Researcher: The target is a Dabb family protein from Bacteroidales.

Target sequence: MINHIVMFSLKGTDDERKEYAGRFRDAILSLPEKIPGLKGVDVHLNENPCENYDLMIHARFDSHEDLVTYSLHPDHLEAVGVIKTVIDSRACIDYNTED

Starting minibinder: GSSDGLSMRATKKGKNMVVEVTIKKTGKSIVMEYSLKLSTATMAMAAKKELQKWLAKQKYNDYKDMLIILREAALAYKEFKK

Predicted structure:
């Protein structure tokens, strides 16, 4: 299983960043029913005000083909649109685990 | 293909796809070339790495625009493989 871990930091006030992160989380959580190769996804918002990232996404796939299909899928692009103008930074790692 | 700040032109050149991505505001371009014998996923991962590195050097920070261009490149690649 391929694990895709993404973190975003967002621009804005604390309240603005929480609102955007929550909307983005909801958009991302809607994707498993729309994107067949997305086996599962978890999203968590940062709860420690001393840390700099606002949310983490953990997406899971059976193959790199499924990861690429997800990444470029129109519904995923629409979800990214929620935060397009307020992204500060993005970090990502991909790693394999046993099924 | 095109996004808000980027444009893309793909052409078939023999057994390769040639992709030109242009930053609309500056007119600066990158030309990338990929064999049509790869899988589409392998091509897309290679294109993302090369385009993301080049866009960072140009201080182009729109992540969604990059994904839109990569999707259009992947669609053109599938068409040229037919």
């Amino acid at each position: 299983m391929i694990n895709h871990i993404v973190m975003f930091s967002l621009k804005g006030t604390d309240d603005e960043r929480k609102e955007y992160a929550g909307r983005f989380r909801d958009a991302i959580l809607s994707l498993p029913e729309k994107i067949p190769g997305l086996k599962g996804v978890d999203v968590h918002l940062n709860e420690n005000p001393c840390e700099n990232y606002d949310l983490m996404i953990h997406a899971r796939f059976d193959s790199h083909e499924d990861l690429v299909t997800y990444s470029l899928h129109p519904d995923h692009l629409e979800a990214v649109g929620v935060i397009k103008t307020v992204i500060d930074s993005r970090a990502c790692i991909d790693y394999n685990t046993e099924d | 293909g095109s996004s808000d700040g980027l444009s893309m032109r793909a052409t078939k050149k023999g057994k390769n796809m040639v992709v030109e991505v242009t930053i609309k505001k500056t007119g600066k371009s990158i030309v990338m070339e990929y064999s049509l014998k790869l899988s589409t996923a392998t091509m897309a991962m290679a294109a993302k790495k090369e385009l993301q590195k080049w866009l960072a050097k140009q201080k182009y920070n729109d992540y969604k625009d990059m994904l839109i261009i990569l999707r259009e490149a992947a669609l053109a690649y599938k068409e040229f493989k037919k």

Modeller: All structures and outcomes here are computed from predictions of the binding interface, rather than measured.

Researcher: What does E50T do in the first round?

Modeller: It is predicted to be harmless, but brings no gain, so the starting design remains the current lead. Neither glutamate nor threonine at this position in the binder's first helix keeps a steady contact with the target.

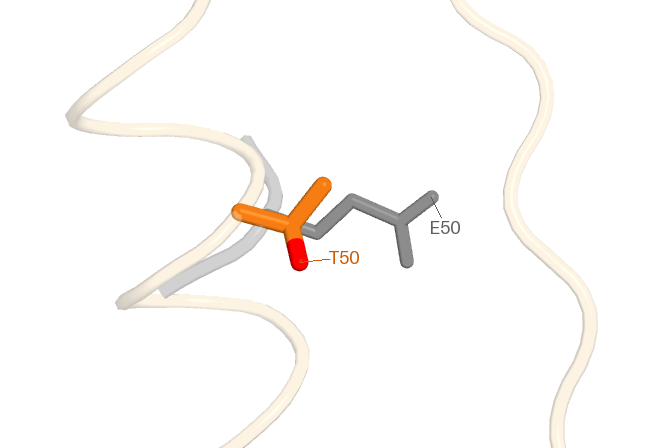
E50T is shown with the old side chain gray and the new one orange; target residues, blue in close-ups, are too distant to appear. In every panel, a dashed line is a polar contact in that particular model; the text follows the consensus of the predictions, so the two can differ.

Researcher: And K64R/L67I, in the second helix?

Modeller: The pair underperforms badly in silico. In the current lead, binder Lys64 rests against target Val80, Gly81 and Lys84, while binder Leu67 meets target Leu77. The variant cannot be placed reliably on the target, and this round alone cannot say which substitution is responsible.

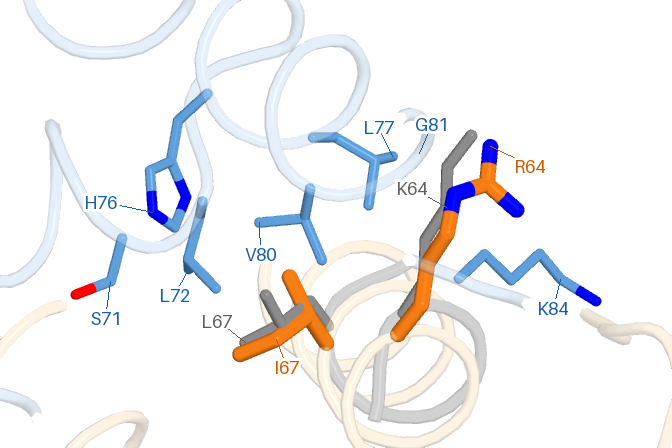
K64R/L67I is shown with target Ser71, Leu72, His76, Leu77, Val80, Gly81 and Lys84.

Researcher: How does A41I fare in the first helix?

Modeller: The modelled interface deteriorates sharply. Isoleucine touches target Glu65 and Val68, as alanine does, and binder Tyr63 even gains contact with target Val80. The contacts don't explain the loss, though a bulky, branched side chain may fit poorly here.

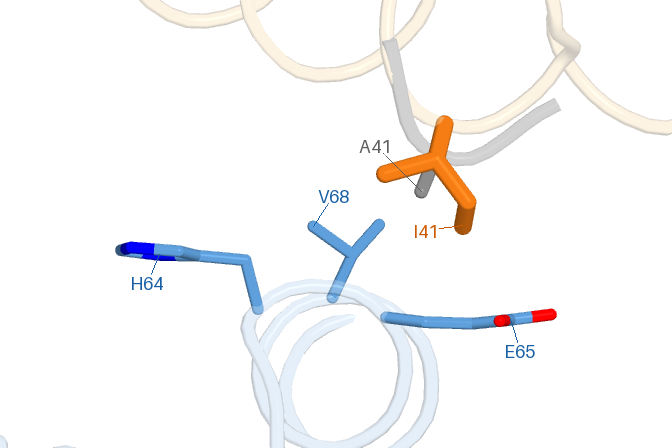
A41I appears beside target His64, Glu65 and Val68.

Researcher: What about the loop substitutions D4S/D62Y?

Modeller: Together they are predicted to be harmful. Binder Asp4 and Asp62 each form a salt bridge with target Lys84, whereas serine makes no lasting contact and tyrosine only grazes that lysine. Losing two negative partners for its positive charge is the likely cost.

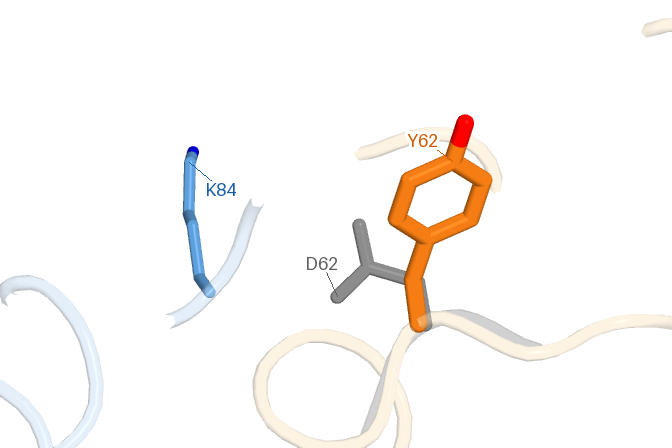
D62Y is shown with target Lys84.

Researcher: What happens with L67E?

Modeller: It underperforms by a wide margin in silico. Binder Leu67 offers target Leu77 a hydrophobic partner, and with glutamate no dependable binding arrangement emerges. A carboxylate would plausibly be costly to bury against that nonpolar side chain.

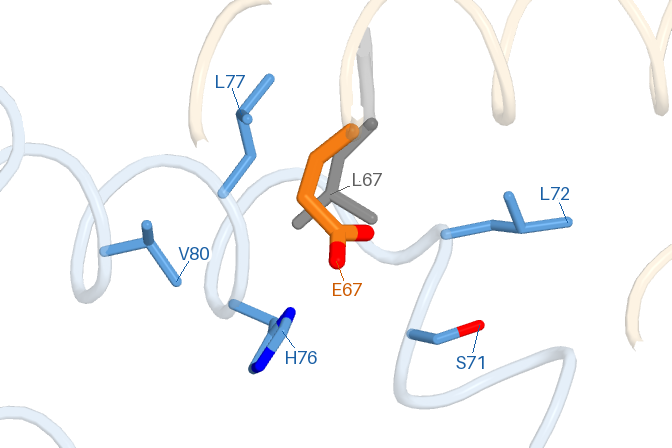
L67E appears with target Ser71, Leu72, His76, Leu77 and Val80.

Researcher: And K64R alone?

Modeller: The modelled interface holds about level, and the current lead stays. Arginine keeps the contacts with target Val80, Gly81 and Lys84 and adds a hydrogen bond to the backbone of target Leu77. Its positive charge also sits close to Lys84, which may cancel the benefit.

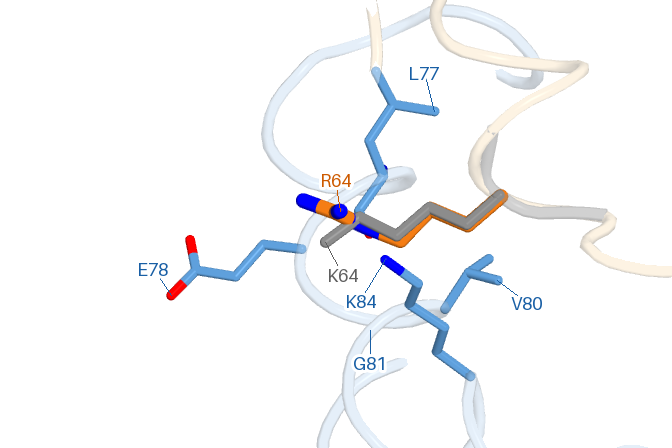
K64R is shown among target Leu77, Glu78, Val80, Gly81 and Lys84.

Researcher: What about L67I alone?

Modeller: That is predicted to be very harmful, enough to account for the earlier K64R/L67I result. Leucine lies against target Leu77, but the isoleucine variant has no reliable placement. Isoleucine is also hydrophobic but branches nearer the backbone, so alongside the glutamate result, this suggests that both shape and nonpolar character matter.

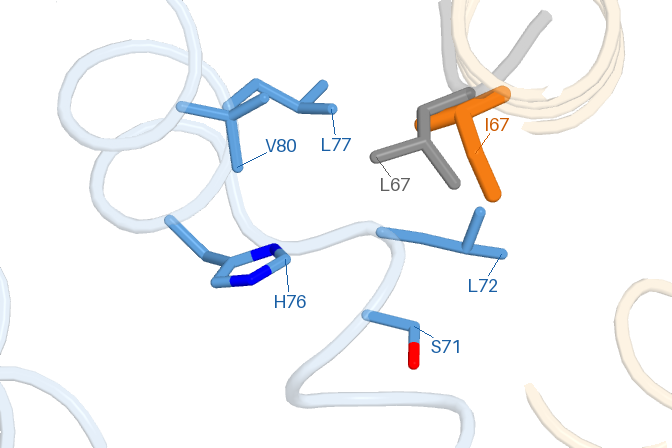
L67I appears with target Ser71, Leu72, His76, Leu77 and Val80.

Researcher: How does Y63W do, in the second helix?

Modeller: The modelled interface deteriorates greatly. Binder Tyr63 lies against target Arg90 and hydrogen-bonds to it. Tryptophan touches target Phe8, Val80 and Arg90 but lacks that bond. Broader packing apparently cannot replace the tyrosine hydroxyl, or the larger ring fits awkwardly.

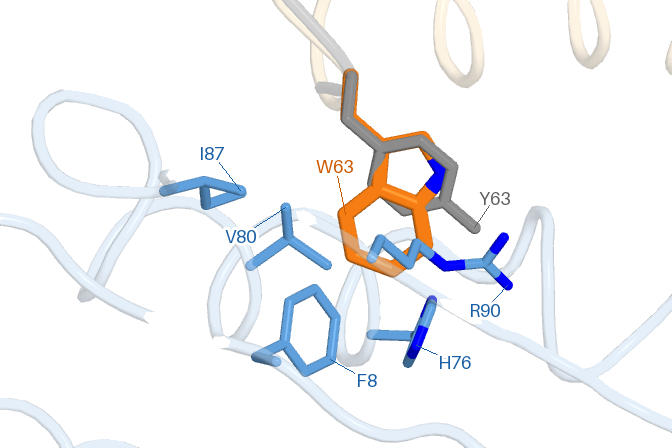
Y63W is shown with target Phe8, His76, Val80, Ile87 and Arg90.

Researcher: And D65W, in the same helix?

Modeller: In silico it underperforms severely. Binder Asp65 forms a salt bridge with target Lys84, while the tryptophan variant's position on the target is uncertain. Lost charge, added bulk or both could be responsible.

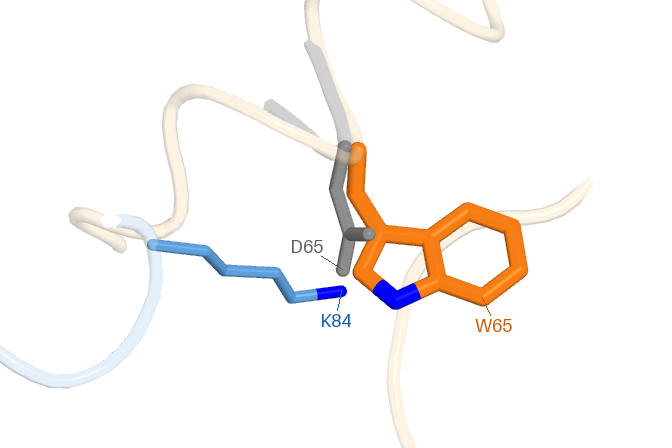
D65W is overlaid on the earlier design's pose beside target Lys84.

Researcher: What comes of D65N/R71N, both in that helix?

Modeller: They are predicted to be strongly harmful. Binder Asn65 makes a hydrogen bond to target Lys84 in place of the salt bridge, and binder Asp4 loses its own bridge to that lysine. Binder Asn71 still touches target Leu72, as arginine does. Weaker charge pairing is a plausible cause, but the two substitutions aren't separated.

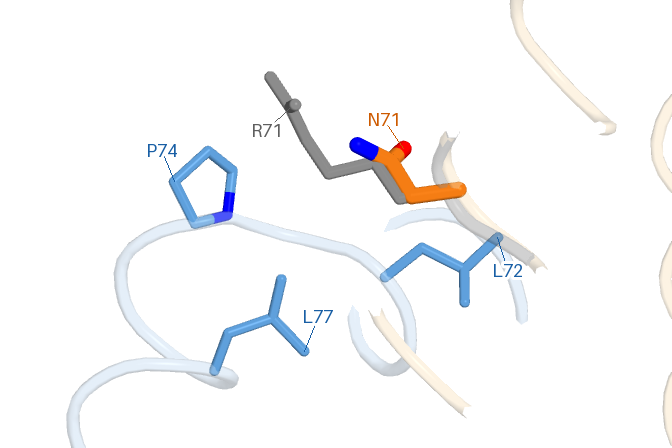
R71N appears with target Leu72, Pro74 and Leu77.

Researcher: What about K48Q/I68V, one in each helix?

Modeller: The modelled interface improves, and this becomes the current lead. Binder Lys48 holds a positive charge near target Arg90, while neutral glutamine has no persistent target contact. Binder residue 68 only brushes target Leu77 either way, and binder Tyr63 gains contact with target Val80. Relief of repulsion is a reasonable inference, though the credit belongs to the pair.

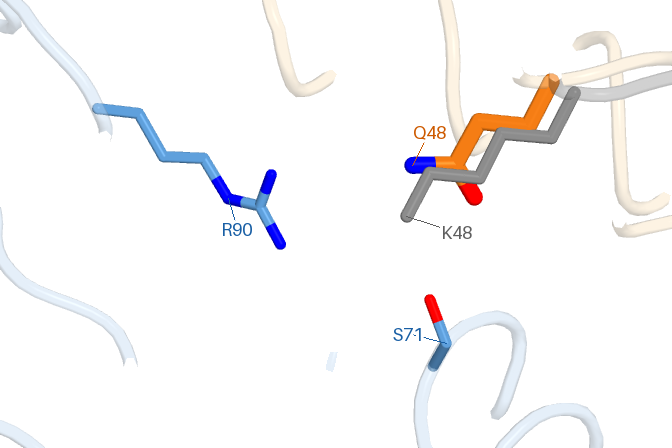
K48Q is shown with target Ser71 and Arg90.

Researcher: With those carried forward, what does K64L/L70W do?

Modeller: It underperforms the current lead in silico. Binder Lys64 now touches target Leu77, Val80, Gly81 and Lys84, and leucine keeps all but Gly81. Tryptophan at binder position 70, in the second helix, keeps target Leu72 and adds Ser71, while binder Leu67 gains target Val80. However, binder Ala41, Asp62 and Arg71 lose their packing against target Val68, Lys84 and Pro74, respectively. The pair may shift how the binder sits.

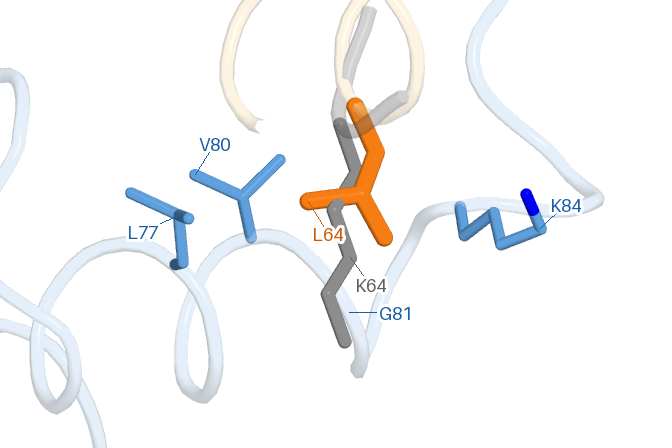
K64L appears among target Leu77, Val80, Gly81 and Lys84.

Researcher: And A41Q/R71A?

Modeller: The modelled interface deteriorates drastically. In the current lead, binder Ala41 sits against target Glu65 and Val68, while binder Arg71 hydrogen-bonds to the backbone of target Leu72 and touches Pro74. The variant finds no trustworthy placement. Crowding at position 41 would fit the isoleucine result, but removing the arginine could matter too.

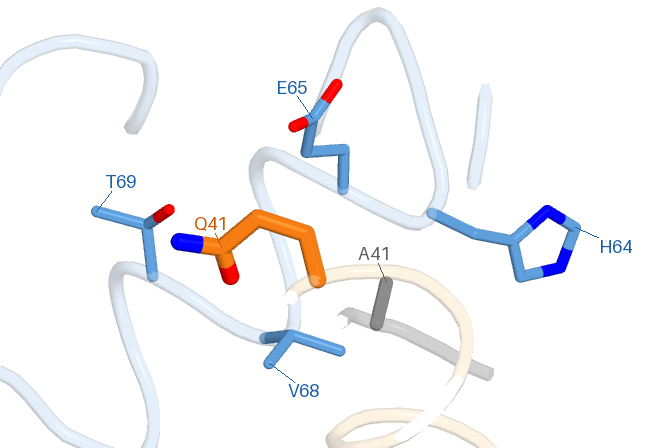
A41Q is shown with target His64, Glu65, Val68 and Thr69.

Researcher: What is the outcome for Y63K?

Modeller: It is predicted to be highly harmful. Binder Tyr63 now nestles among target Phe8, Val80, Ile87 and Arg90, still hydrogen-bonding to the arginine. With lysine, no convincing complex is predicted. It removes the aromatic ring and would probably bring positive charge toward Arg90.

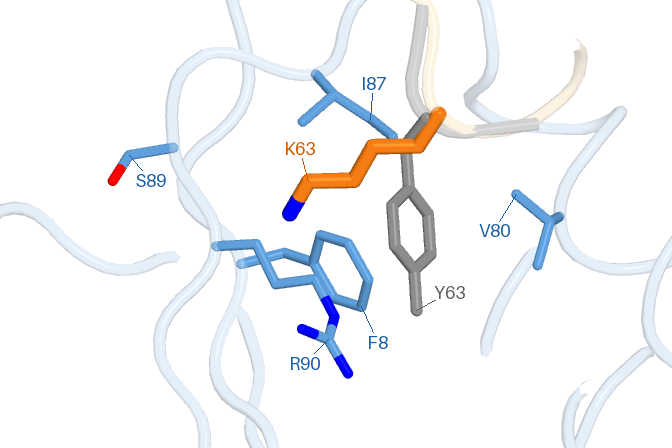
Y63K is overlaid on the earlier design's pose with target Phe8, Val80, Ile87, Ser89 and Arg90.

Researcher: How about Y63E/A74Y?

Modeller: This pair underperforms heavily in silico, despite several new contacts. Binder Glu63 forms a salt bridge with target Arg90 and keeps Val80 and Ile87, but loses Phe8. Further along the second helix, binder Tyr74 meets target Val68 and Leu72, where alanine only skims Leu72. Binder Ala44 gains target Val68, and binder Asn61 hydrogen-bonds to the backbones of target Ile87 and Asp88.

Against that, binder Ala41 and Met45 lose target Val68, and binder Lys64 loses target Val80. The original packing seems to be worth more than its replacements, though neither substitution can be singled out.

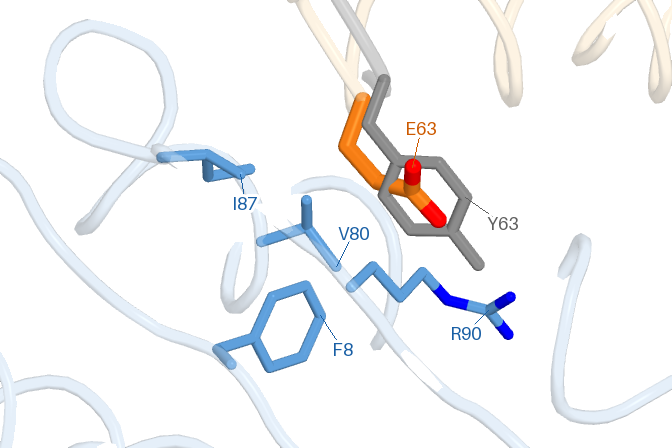
Y63E appears with target Phe8, Val80, Ile87 and Arg90.

Researcher: What does K64H do?

Modeller: It outperforms the current lead in silico and takes its place. Like lysine, histidine lies against target Val80, Gly81 and Lys84, and it adds a hydrogen bond to the backbone of target Leu77. Binder Arg71 also gains contact with Leu77. Arginine makes the same backbone bond in an earlier round without a gain, so histidine's advantage may lie in supplying it while staying mostly neutral beside Lys84.

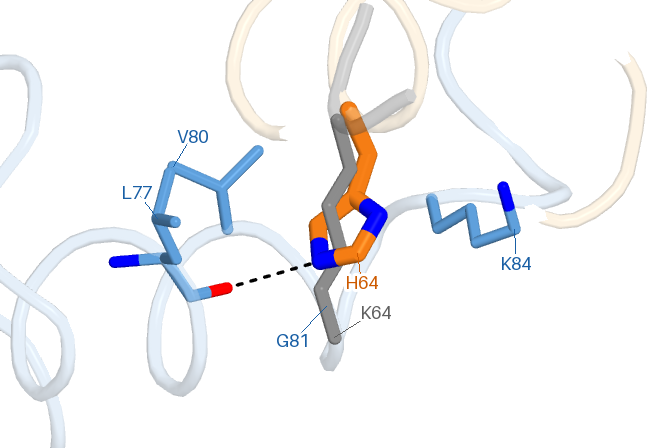
K64H is shown among target Leu77, Val80, Gly81 and Lys84.

Researcher: From there, how does D4E/R71W fare?

Modeller: The modelled interface deteriorates. Binder Asp4 bridges to target Lys84, but the longer glutamate has no steady partner despite its identical charge. At binder position 71, tryptophan touches target Leu72 and Leu77 but gives up arginine's hydrogen bond to the Leu72 backbone and its contact with Pro74. Either substitution could contribute.

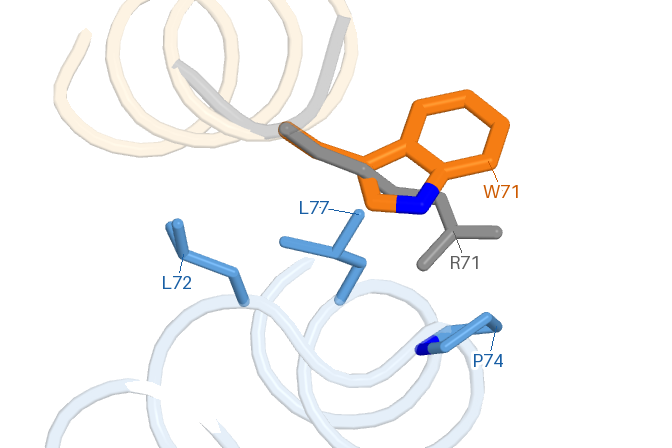
R71W appears with target Leu72, Pro74 and Leu77.

Researcher: And M45V, in the first helix?

Modeller: It is predicted to be harmful. Binder Met45 reaches the target's His64 and Val68, whereas valine scarcely meets Val68. It is probably too short to span the gap.

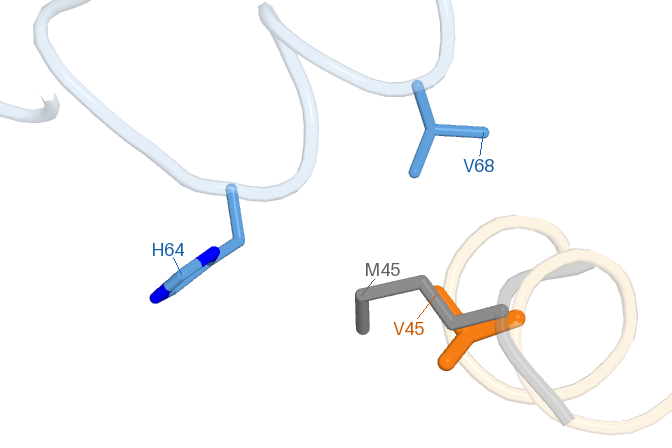
M45V is shown beside target His64 and Val68.

Researcher: Which design is best overall?

Modeller: The one carrying K48Q/K64H/I68V, which far outperforms the starting design in silico and has a confidently predicted interface.

Final sequence: GSSDGLSMRATKKGKNMVVEVTIKKTGKSIVMEYSLKLSTATMAMAAQKELQKWLAKQKYNDYHDMLVILREAALAYKEFKK

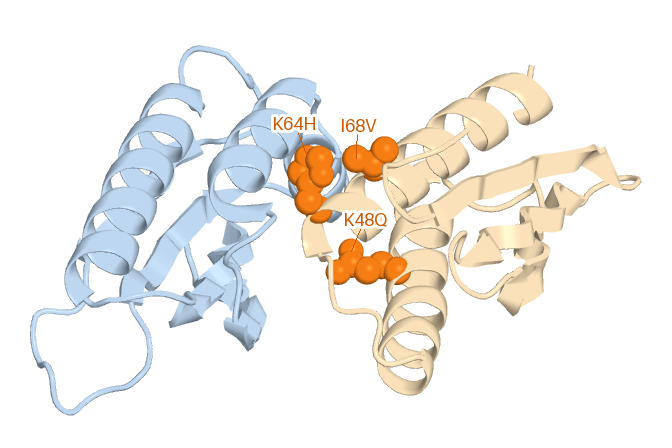
The final complex is shown with the target pale blue, the binder pale orange and the side chains that differ from the start as orange spheres.

Researcher: So what does this target want from a binder?

Modeller: The predictions favor a closely fitted second helix. Binder Tyr63 supplies a ring for target Phe8, Val80 and Ile87 and a hydrogen bond for Arg90. Binder Leu67 suits target Leu77, and binder His64 offers its backbone a largely neutral hydrogen-bond donor. Binder Leu70 and Arg71 cover the area around target Leu72, though neither is varied alone.

Around that core, they favor a small residue at binder position 41 and a long, flexible, nonpolar one at 45, both against target Val68, with aspartates at binder positions 4, 62 and 65 surrounding target Lys84. They argue against removing those acids, replacing binder Tyr63, or putting beta-branched side chains at 41, 45 or 67. More tentatively, they favor keeping positive charge away from target Lys84 and Arg90.